The chemical problem at this site on the target, a rhodanese domain-containing protein from an Acidobacteriota bacterium, is how to cover a long, largely hydrophobic surface with charged groups along its edges. The binder is a 63-residue minibinder that lays two helices against it. Every structure here is modelled, and every verdict rests on prediction rather than on a measured affinity.

Target sequence: MDFILSISGEELYEAISRGNDFVLADICPAESFKPGLIPGAINLPWSQISELAEQVITSKDAEIVVFSTNWDAGATVACTVELIEMGYTNVRFYIRELNHLIETSRKFESVFKSSQIVAA

Starting binder: SREERREKIRRFLEDLGELIDIVEFWIEVYEGDGGKEEEAEKLKKRLEQLREIYEFVKNILAN

Predicted structure:
């Protein structure tokens, strides 16, 4: 499992530090968005993502990280996939709890795969 | 290109499917181990969320 659409916290920190053509998009509802809480983050509410993205993110090659301060993992993944479908070529999501689940599940991966291969 | 972008989504969907299968196995392990019922219930709630995401993404690729 590579989860090529997920970004780790370390990678996110590095992306924020680079700054060039980097977009950090918070998909929480507009009434929940707190400007300046996460430096550099912009608000692209998930219910309006297709309309707002084209207005705000004009470079299709921009590095985009999608997250949600209201902890909506499903909406975050959905927005990421929707942006990719719209033509954005460098989109990933940051979901801390999913990253934790992936990391934990890797310790079971070899055991799981052994249980699926039934050797007599 | 559009094909390259959709291939990234397909790879993500494959990885998500593998994660779902591993989490299902995990639940069985925890249900077979005394005192792990709370962990199993937490995983079941997470599994529901993963399945909803999986179906949503699969539906996008179908169009």
């Amino acid at each position: 499992m590579d989860f090529i659409l997920s970004i780790s916290g370390e990678e996110l920190y590095e992306a924020i530090s680079r700054g060039n053509d980097f977009v950090l998009a918070d998909i929480c509802p507009a009434e929940s968005f707190k400007p300046g809480l996460i430096p550099g983050a912009i608000n692209l509410p998930w219910s309006q993502i297709s309309e707002l993205a084209e207005q705000v993110i004009t470079s299709k090659d921009a590095e985009i990280v999608v997250f949600s301060t209201n902890w909506d993992a499903g909406a975050t993944v959905a927005c990421t996939v929707e942006l990719i479908e719209m033509g954005y070529t460098n989109v990933r999501f940051y979901i801390r709890e999913l990253n934790h689940l992936i990391e934990t599940s890797r310790k079971f991966e070899s055991v799981f795969k052994s249980s699926q291969i039934v050797a007599a | 290109s559009r094909e390259e972008r959709r291939e990234k989504i397909r790879r993500f969907l494959e990885d998500l499917g593998e994660l779902i299968d591993i989490v299902e196995f995990w639940i069985e392990v925890y249900e077979g181990d005394g005192g792990k019922e709370e962990e199993a219930e937490k995983l079941k709630k997470r599994l529901e969320q993963l399945r909803e995401i999986y179906e949503f993404v699969k539906n996008i690729l179908a169009n």

Each design makes two changes to the binder and is compared with the current lead, initially the starting binder.

## Design 1: positions 15 and 19

If aspartate 15 goes to serine and leucine 19 to threonine, predicted binding drops sharply. In the lead's first helix, Asp15 hydrogen bonds to the target backbone at Asp2 and Phe3, while Leu19 rests against the target's Met1, Phe3 and Leu101. Shorter side chains may weaken both holds, but the variant cannot be placed reliably on the target, so its contacts are unknown.

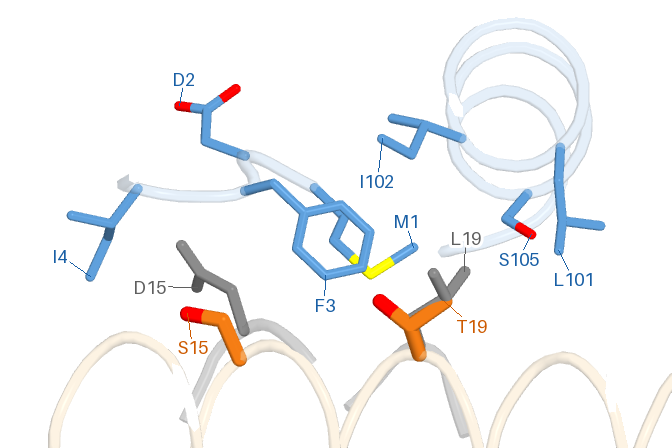
Leucine 19 to threonine and aspartate 15 to serine near target Met1, Asp2, Phe3 and Leu101, with old side chains gray, new ones orange and target residues blue. Only one of the repeated predictions is pictured each time, with dashes for its possible hydrogen bonds; some don't hold up in repeat predictions, and the text doesn't count them.

## Design 2: positions 26 and 46

Next to the current lead, the variant with tryptophan 26 to glutamine and arginine 46 to lysine is predicted to bind better. Gln26 keeps the target's Ser105 and Phe108 but gives up Leu101 and Thr104. Lys46, on the second helix, keeps target Leu101 and leaves Glu97. The binder's Phe25 and Tyr30 now meet target Phe108, so removing the bulky indole may let its neighbors settle closer. Both changes carry forward.

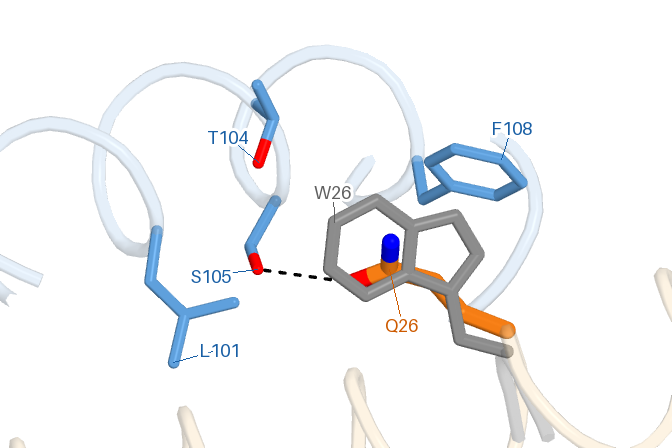
Tryptophan 26 to glutamine beside target Leu101, Thr104, Ser105 and Phe108.

## Design 3: positions 19 and 43

For predicted binding, leucine 19 to methionine with leucine 43 to phenylalanine is strongly detrimental. Met19 retains the target's Met1, Phe3, Leu101 and Ile102 and adds Ser105, while Phe43 turns a marginal contact with target Leu101 into a steady one. These contacts do not explain the loss, though crowding around Leu101 is possible.

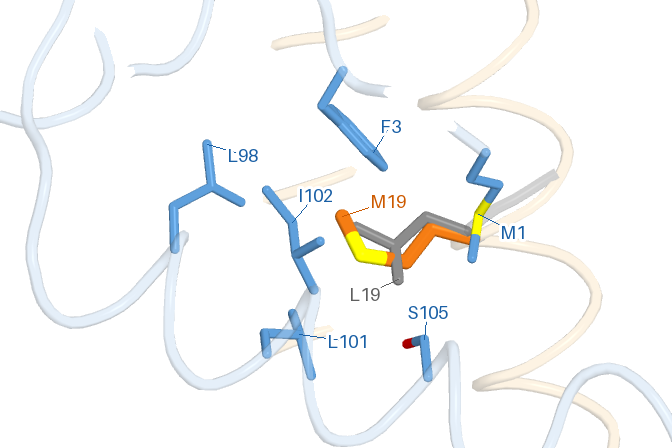
Leucine 19 to methionine among target Met1, Phe3, Leu101, Ile102 and Ser105.

## Design 4: positions 12 and 56

Carrying phenylalanine 12 to leucine and phenylalanine 56 to leucine, the binder forms a stronger predicted interaction than the current lead. Leu12 stays against the target's Phe3, Leu5 and Phe93, trading Val77 for Ile4, and Leu56 remains on target Ala78. The binder's Ile53 gains target Ala73, while its Ile60 loses Glu85. Smaller hydrophobic side chains may seat the helices more comfortably. The pair joins the lead.

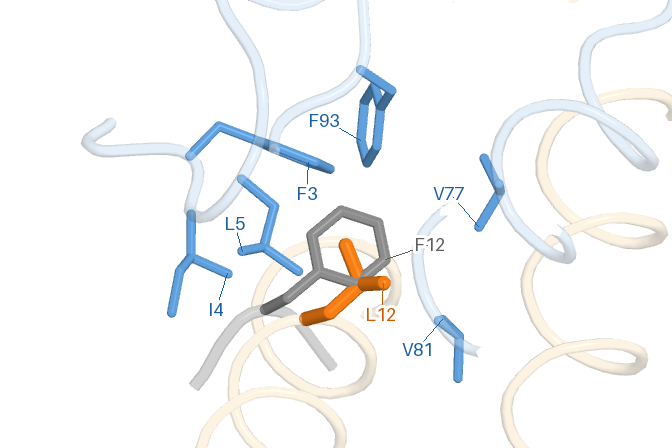
Phenylalanine 12 to leucine near target Phe3, Ile4, Leu5, Val77 and Phe93.

## Design 5: positions 8 and 60

With lysine 8 to arginine and isoleucine 60 to alanine, predicted binding stays about flat. Arg8 preserves the hydrogen bond to the backbone of target Thr89 but leaves Ile4. Ala60 loses target Ala78 and only grazes Val81, suggesting that packing at this end of the second helix is dispensable. The lead is unchanged.

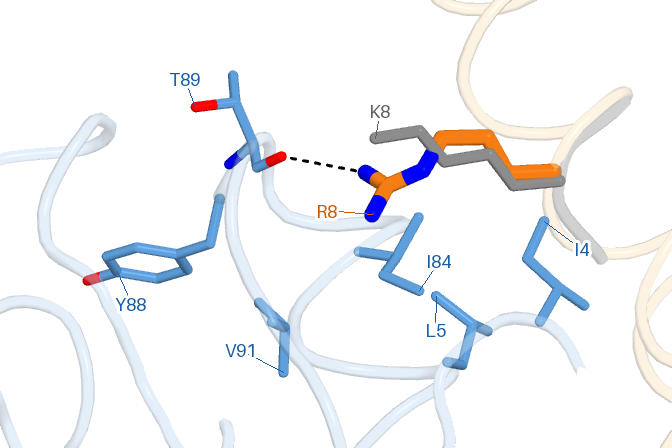
Lysine 8 to arginine beside target Ile4 and Thr89.

## Design 6: positions 15 and 56

The variant with aspartate 15 to glutamine and leucine 56 to methionine is expected to bind worse than the current lead. Gln15 keeps the lead's contact with target Phe3 and its hydrogen bond to the Ile4 backbone, and now also packs against Ile4. Met56 reaches target Gly74 as well as Ala78, but the binder's Leu19 loses Met1. Either longer side chain could be nudging the binder out of place.

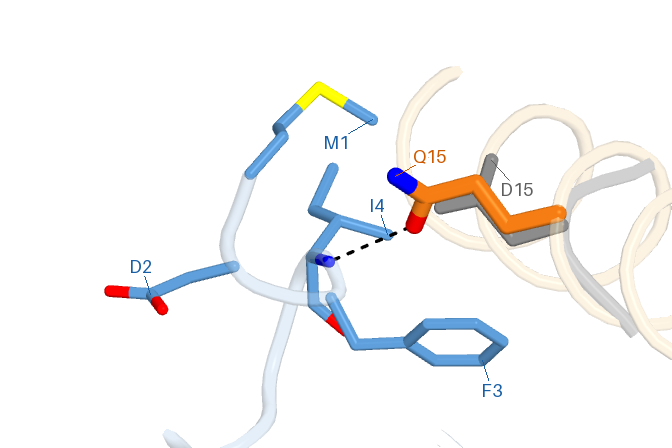
Aspartate 15 to glutamine alongside target Met1, Asp2, Phe3 and Ile4.

## Design 7: positions 11 and 46

In the model, arginine 11 to isoleucine with lysine 46 to leucine is detrimental to binding. Ile11 still touches target Ile4 and Leu46 still touches Leu101, so the added hydrophobicity brings no new partners. Further away, the binder's Phe25 and Tyr30 both lose target Phe108, which may account for the decline.

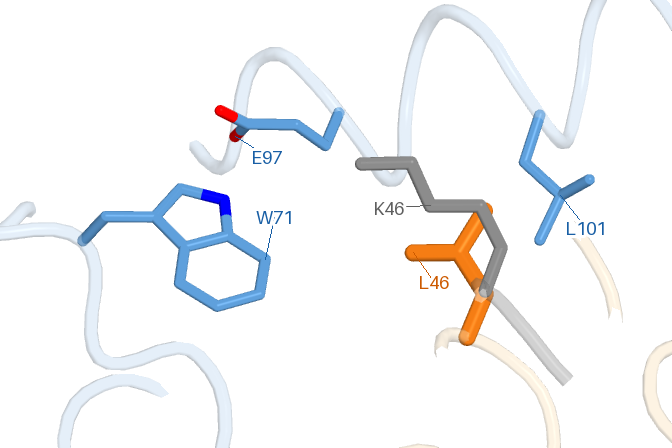
Lysine 46 to leucine near target Trp71, Glu97 and Leu101.

## Design 8: positions 16 and 49

Carrying leucine 16 to phenylalanine and glutamine 49 to methionine, the binder makes a stronger modelled interaction than the current lead. Leu16 reaches only target Phe3, whereas the ring of Phe16 also spans Val77 and Leu98. Gln49 merely brushes target Glu97, whereas Met49 lies against both Glu97 and Ala73. Both plausibly fill unused space with nonpolar atoms, and they are adopted together.

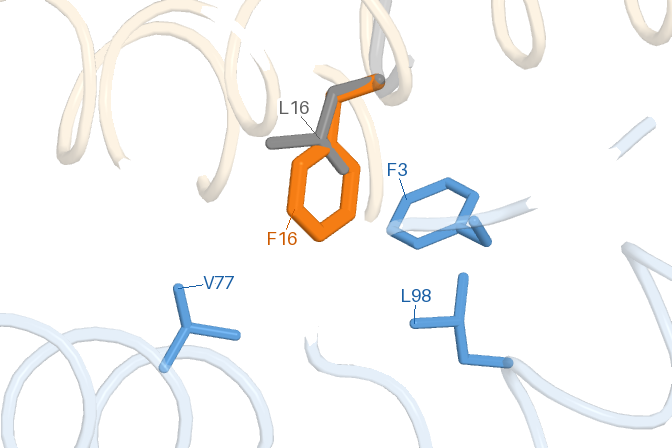
Leucine 16 to phenylalanine among target Phe3, Val77 and Leu98.

## Design 9: positions 41 and 42

If glutamate 41 becomes alanine and lysine 42 becomes glutamate, computed binding hardly moves. Neither position on the second helix has a lasting contact with the target before or after, which fits the lack of effect. The lead stays.

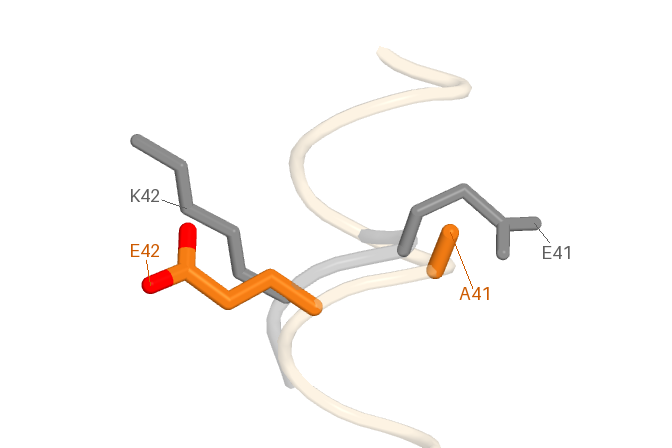
Glutamate 41 to alanine and lysine 42 to glutamate, with no target residue close enough to draw.

## Design 10: positions 6 and 25

Next to the current lead, the variant with arginine 6 to glycine and phenylalanine 25 to proline is predicted to bind about equally well. Gly6 forfeits a salt bridge to target Glu85. Phe25 covers the target's Phe108, Val111, Phe112 and Ser115, while Pro25 scarcely reaches Phe108. Several other binder contacts go too, and both new residues tend to destabilize helices, so the structure does not readily explain the tie. Neither change is kept.

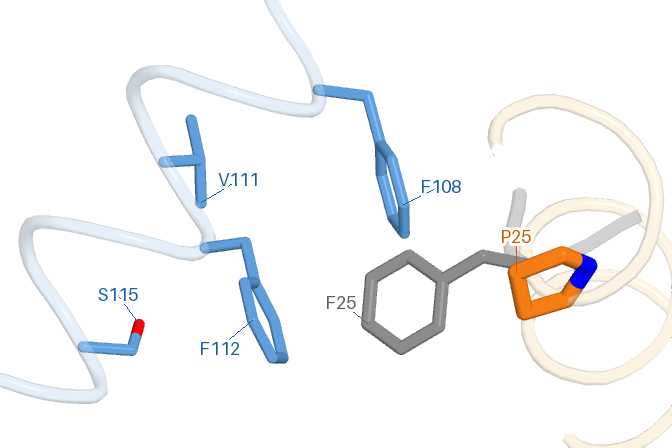
Phenylalanine 25 to proline facing target Phe108, Val111, Phe112 and Ser115.

## Design 11: positions 15 and 46

For predicted binding, aspartate 15 to glutamine with lysine 46 to leucine is roughly neutral. Gln15 keeps the hydrogen bond to the target's Ile4 backbone and adds one at Asp2, and Leu46 stays on target Leu101. Elsewhere, some packing is gained and the salt bridge from binder Glu18 to target Lys113 is lost. The lead stands. This tolerance casts suspicion on Met56 and Ile11 in designs 6 and 7, although the lead has changed since then.

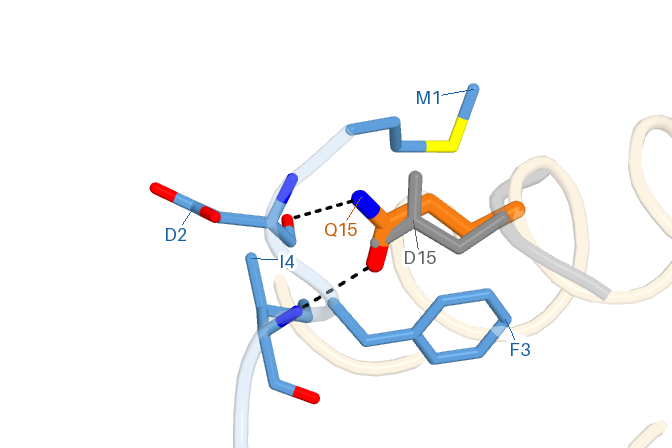
Aspartate 15 to glutamine next to target Asp2, Phe3 and Ile4.

## Design 12: positions 12 and 19

Carrying leucine 12 to tyrosine and leucine 19 to phenylalanine, the binder has a far weaker predicted interaction than the current lead. Tyr12 loses target Ile4, while Phe19 adds Leu98 to the leucine's contacts. The binder's Arg11 also loses Ile4, and Asp15 loses both its Phe3 contact and its backbone hydrogen bond. Despite some gains elsewhere, two rings flanking Phe16 may push the helix off the target's N-terminal segment.

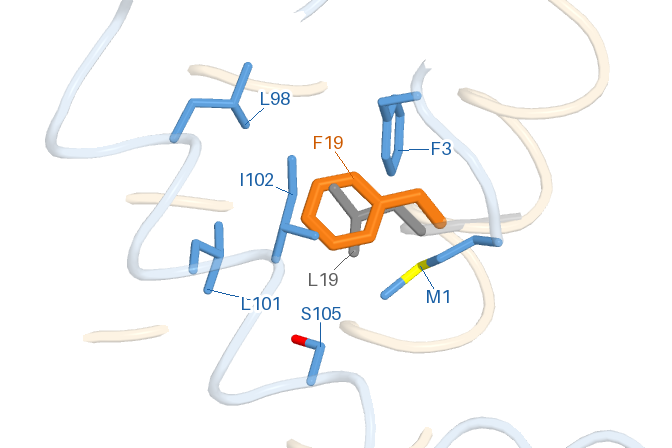
Leucine 19 to phenylalanine among target Met1, Phe3, Leu98, Leu101 and Ile102.

## Design 13: positions 26 and 30

With glutamine 26 to arginine and tyrosine 30 to histidine, expected binding stays about level. Arg26 keeps target Phe108 and adds hydrogen bonds to Thr104 and Ser105. However, His30 and the binder's Val29 leave Phe108, and the Glu18 salt bridge disappears. Gains and losses may cancel, and the lead is retained.

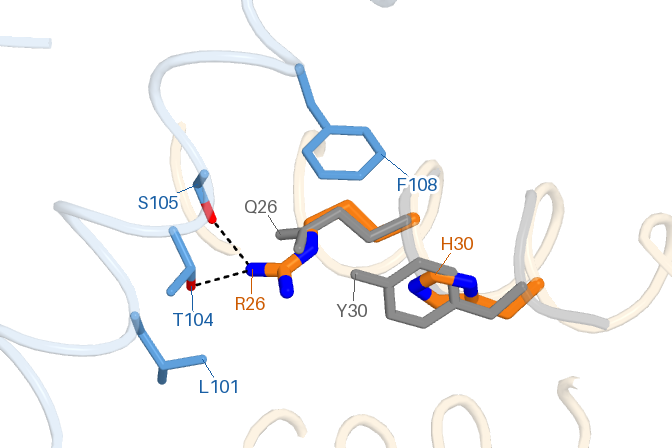
Glutamine 26 to arginine and tyrosine 30 to histidine near target Thr104, Ser105 and Phe108.

## Design 14: positions 6 and 18

The variant with arginine 6 to threonine and glutamate 18 to glutamine is predicted to bind about as well as the current lead. Thr6 gives up the salt bridge to target Glu85. Gln18 stays on target Met1, shedding both the attraction to Lys113 and a likely repulsion from Glu109. These charge pairs seem to offer little net benefit. The lead does not change.

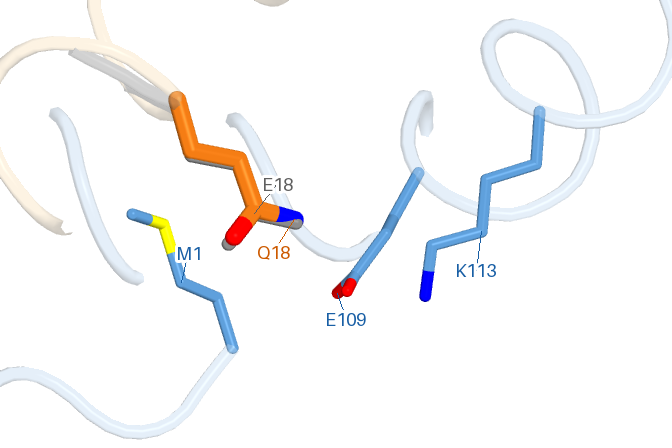
Glutamate 18 to glutamine near target Met1, Glu109 and Lys113.

## Design 15: positions 8 and 57

For modelled binding, lysine 8 to asparagine with valine 57 to lysine is highly detrimental. The shorter Asn8 still touches target Ile4 but loses the hydrogen bond to the Thr89 backbone. Val57 only skims target Val77, whereas Lys57 presses against Val77 and Val81, bringing a charge toward nonpolar surface. Either effect could be costly.

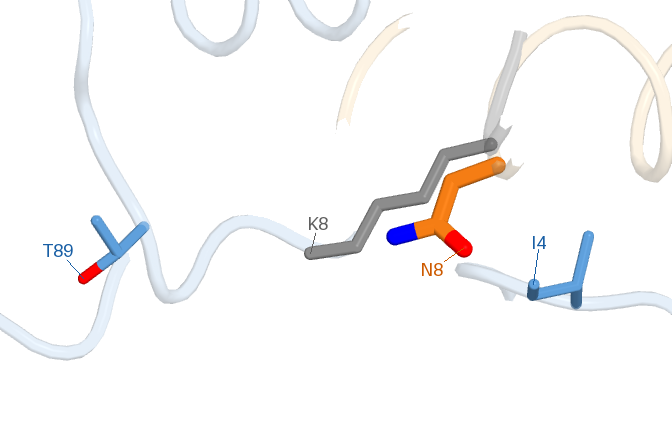
Lysine 8 to asparagine beside target Ile4 and Thr89.

## Design 16: positions 12 and 19

Carrying leucine 12 to arginine and leucine 19 to phenylalanine, the binder is predicted to interact much more weakly than the current lead. No trustworthy bound structure emerges. Arg12 would put a charge where leucine meets the target's Phe3, Ile4, Leu5 and Phe93, but Phe19 is shared with design 12 and may also be responsible.

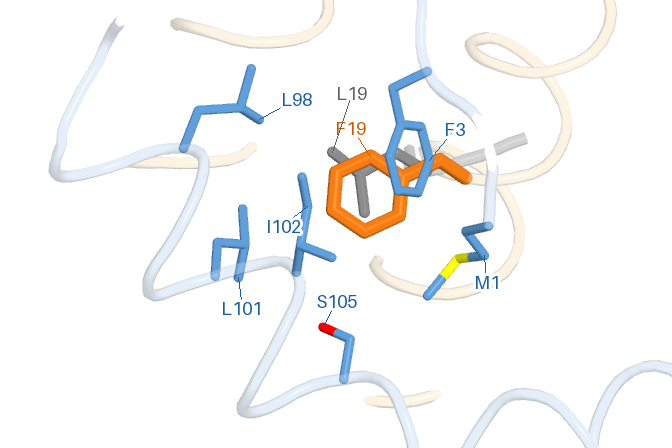
Leucine 19 to phenylalanine near target Met1, Phe3, Leu101 and Ile102.

## Design 17: positions 21 and 57

If aspartate 21 goes to leucine and valine 57 to tyrosine, predicted binding falls steeply. Leu21 touches target Phe112 just as aspartate does. Tyr57 lands on target Val81, which the binder's Ile60 loses, and binder Arg5 drops its hydrogen bond to the Ile84 backbone. Together with design 15, this suggests limited room at position 57.

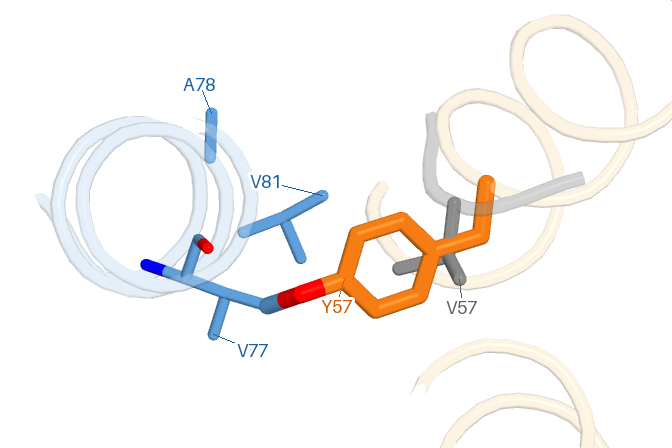
Valine 57 to tyrosine facing target Val77, Ala78 and Val81.

## Design 18: positions 5 and 22

Next to the current lead, the variant with arginine 5 to isoleucine and isoleucine 22 to threonine shows about the same predicted binding. Ile5 still lies on target Ile84 and Glu85, without the backbone hydrogen bond. Thr22 keeps target Ser105 but loses Phe112, and the Glu18 salt bridge goes. These outer contacts appear expendable, and the lead stays.

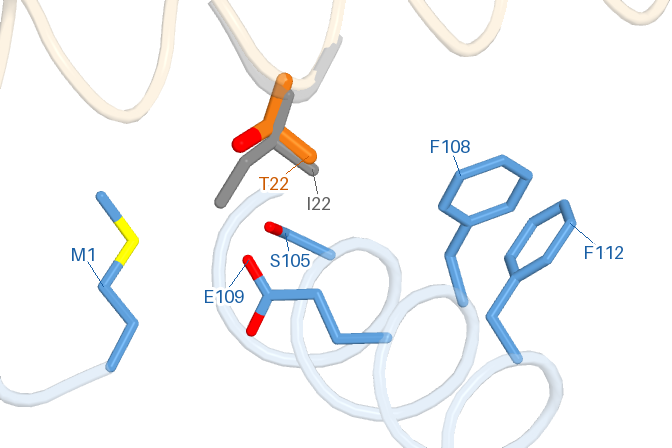
Isoleucine 22 to threonine near target Ser105, Phe108 and Phe112.

## The resulting binder

Design 8 is the best overall, with a confidently modelled interface and far better predicted binding than the start. It carries Leu12, Phe16, Gln26, Lys46, Met49 and Leu56. These arrive in pairs, so none can be credited alone.

Final binder: SREERREKIRRLLEDFGELIDIVEFQIEVYEGDGGKEEEAEKLKKKLEMLREIYELVKNILAN

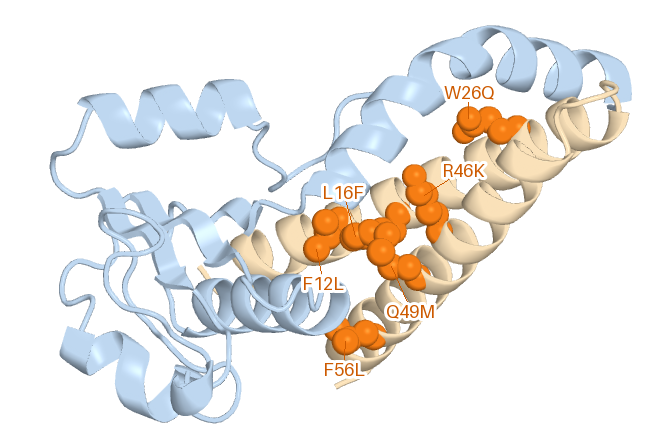
The final complex, with the target pale blue, the binder pale orange and side chains that differ from the start as orange spheres.

## What the predictions favor

The predictions favor a closely sized hydrophobic core on the binder's first helix: leucine at 12 against target Phe3, Leu5 and Phe93, phenylalanine at 16 reaching Val77 and Leu98, and leucine at 19 against Met1, Phe3, Leu101 and Ile102. Beside this core, they favor side chains that hydrogen bond to the target backbone, namely lysine or arginine at 8 and aspartate or glutamine at 15. On the second helix, Met49 and Leu56 suit the surface around target Ala73, Gly74 and Ala78. Position 26 accepts polar glutamine or arginine beside target Phe108, while the edge salt bridges and the contacts of binder positions 5, 22, 25 and 60 appear less important.

The changes to avoid are replacing Leu19, putting tyrosine or arginine at 12, and putting lysine or tyrosine at 57. Every design containing one is predicted to bind far worse, although each also carries a second change. Extra contacts alone do not ensure a better prediction on this target, where the fit of each side chain seems to matter more.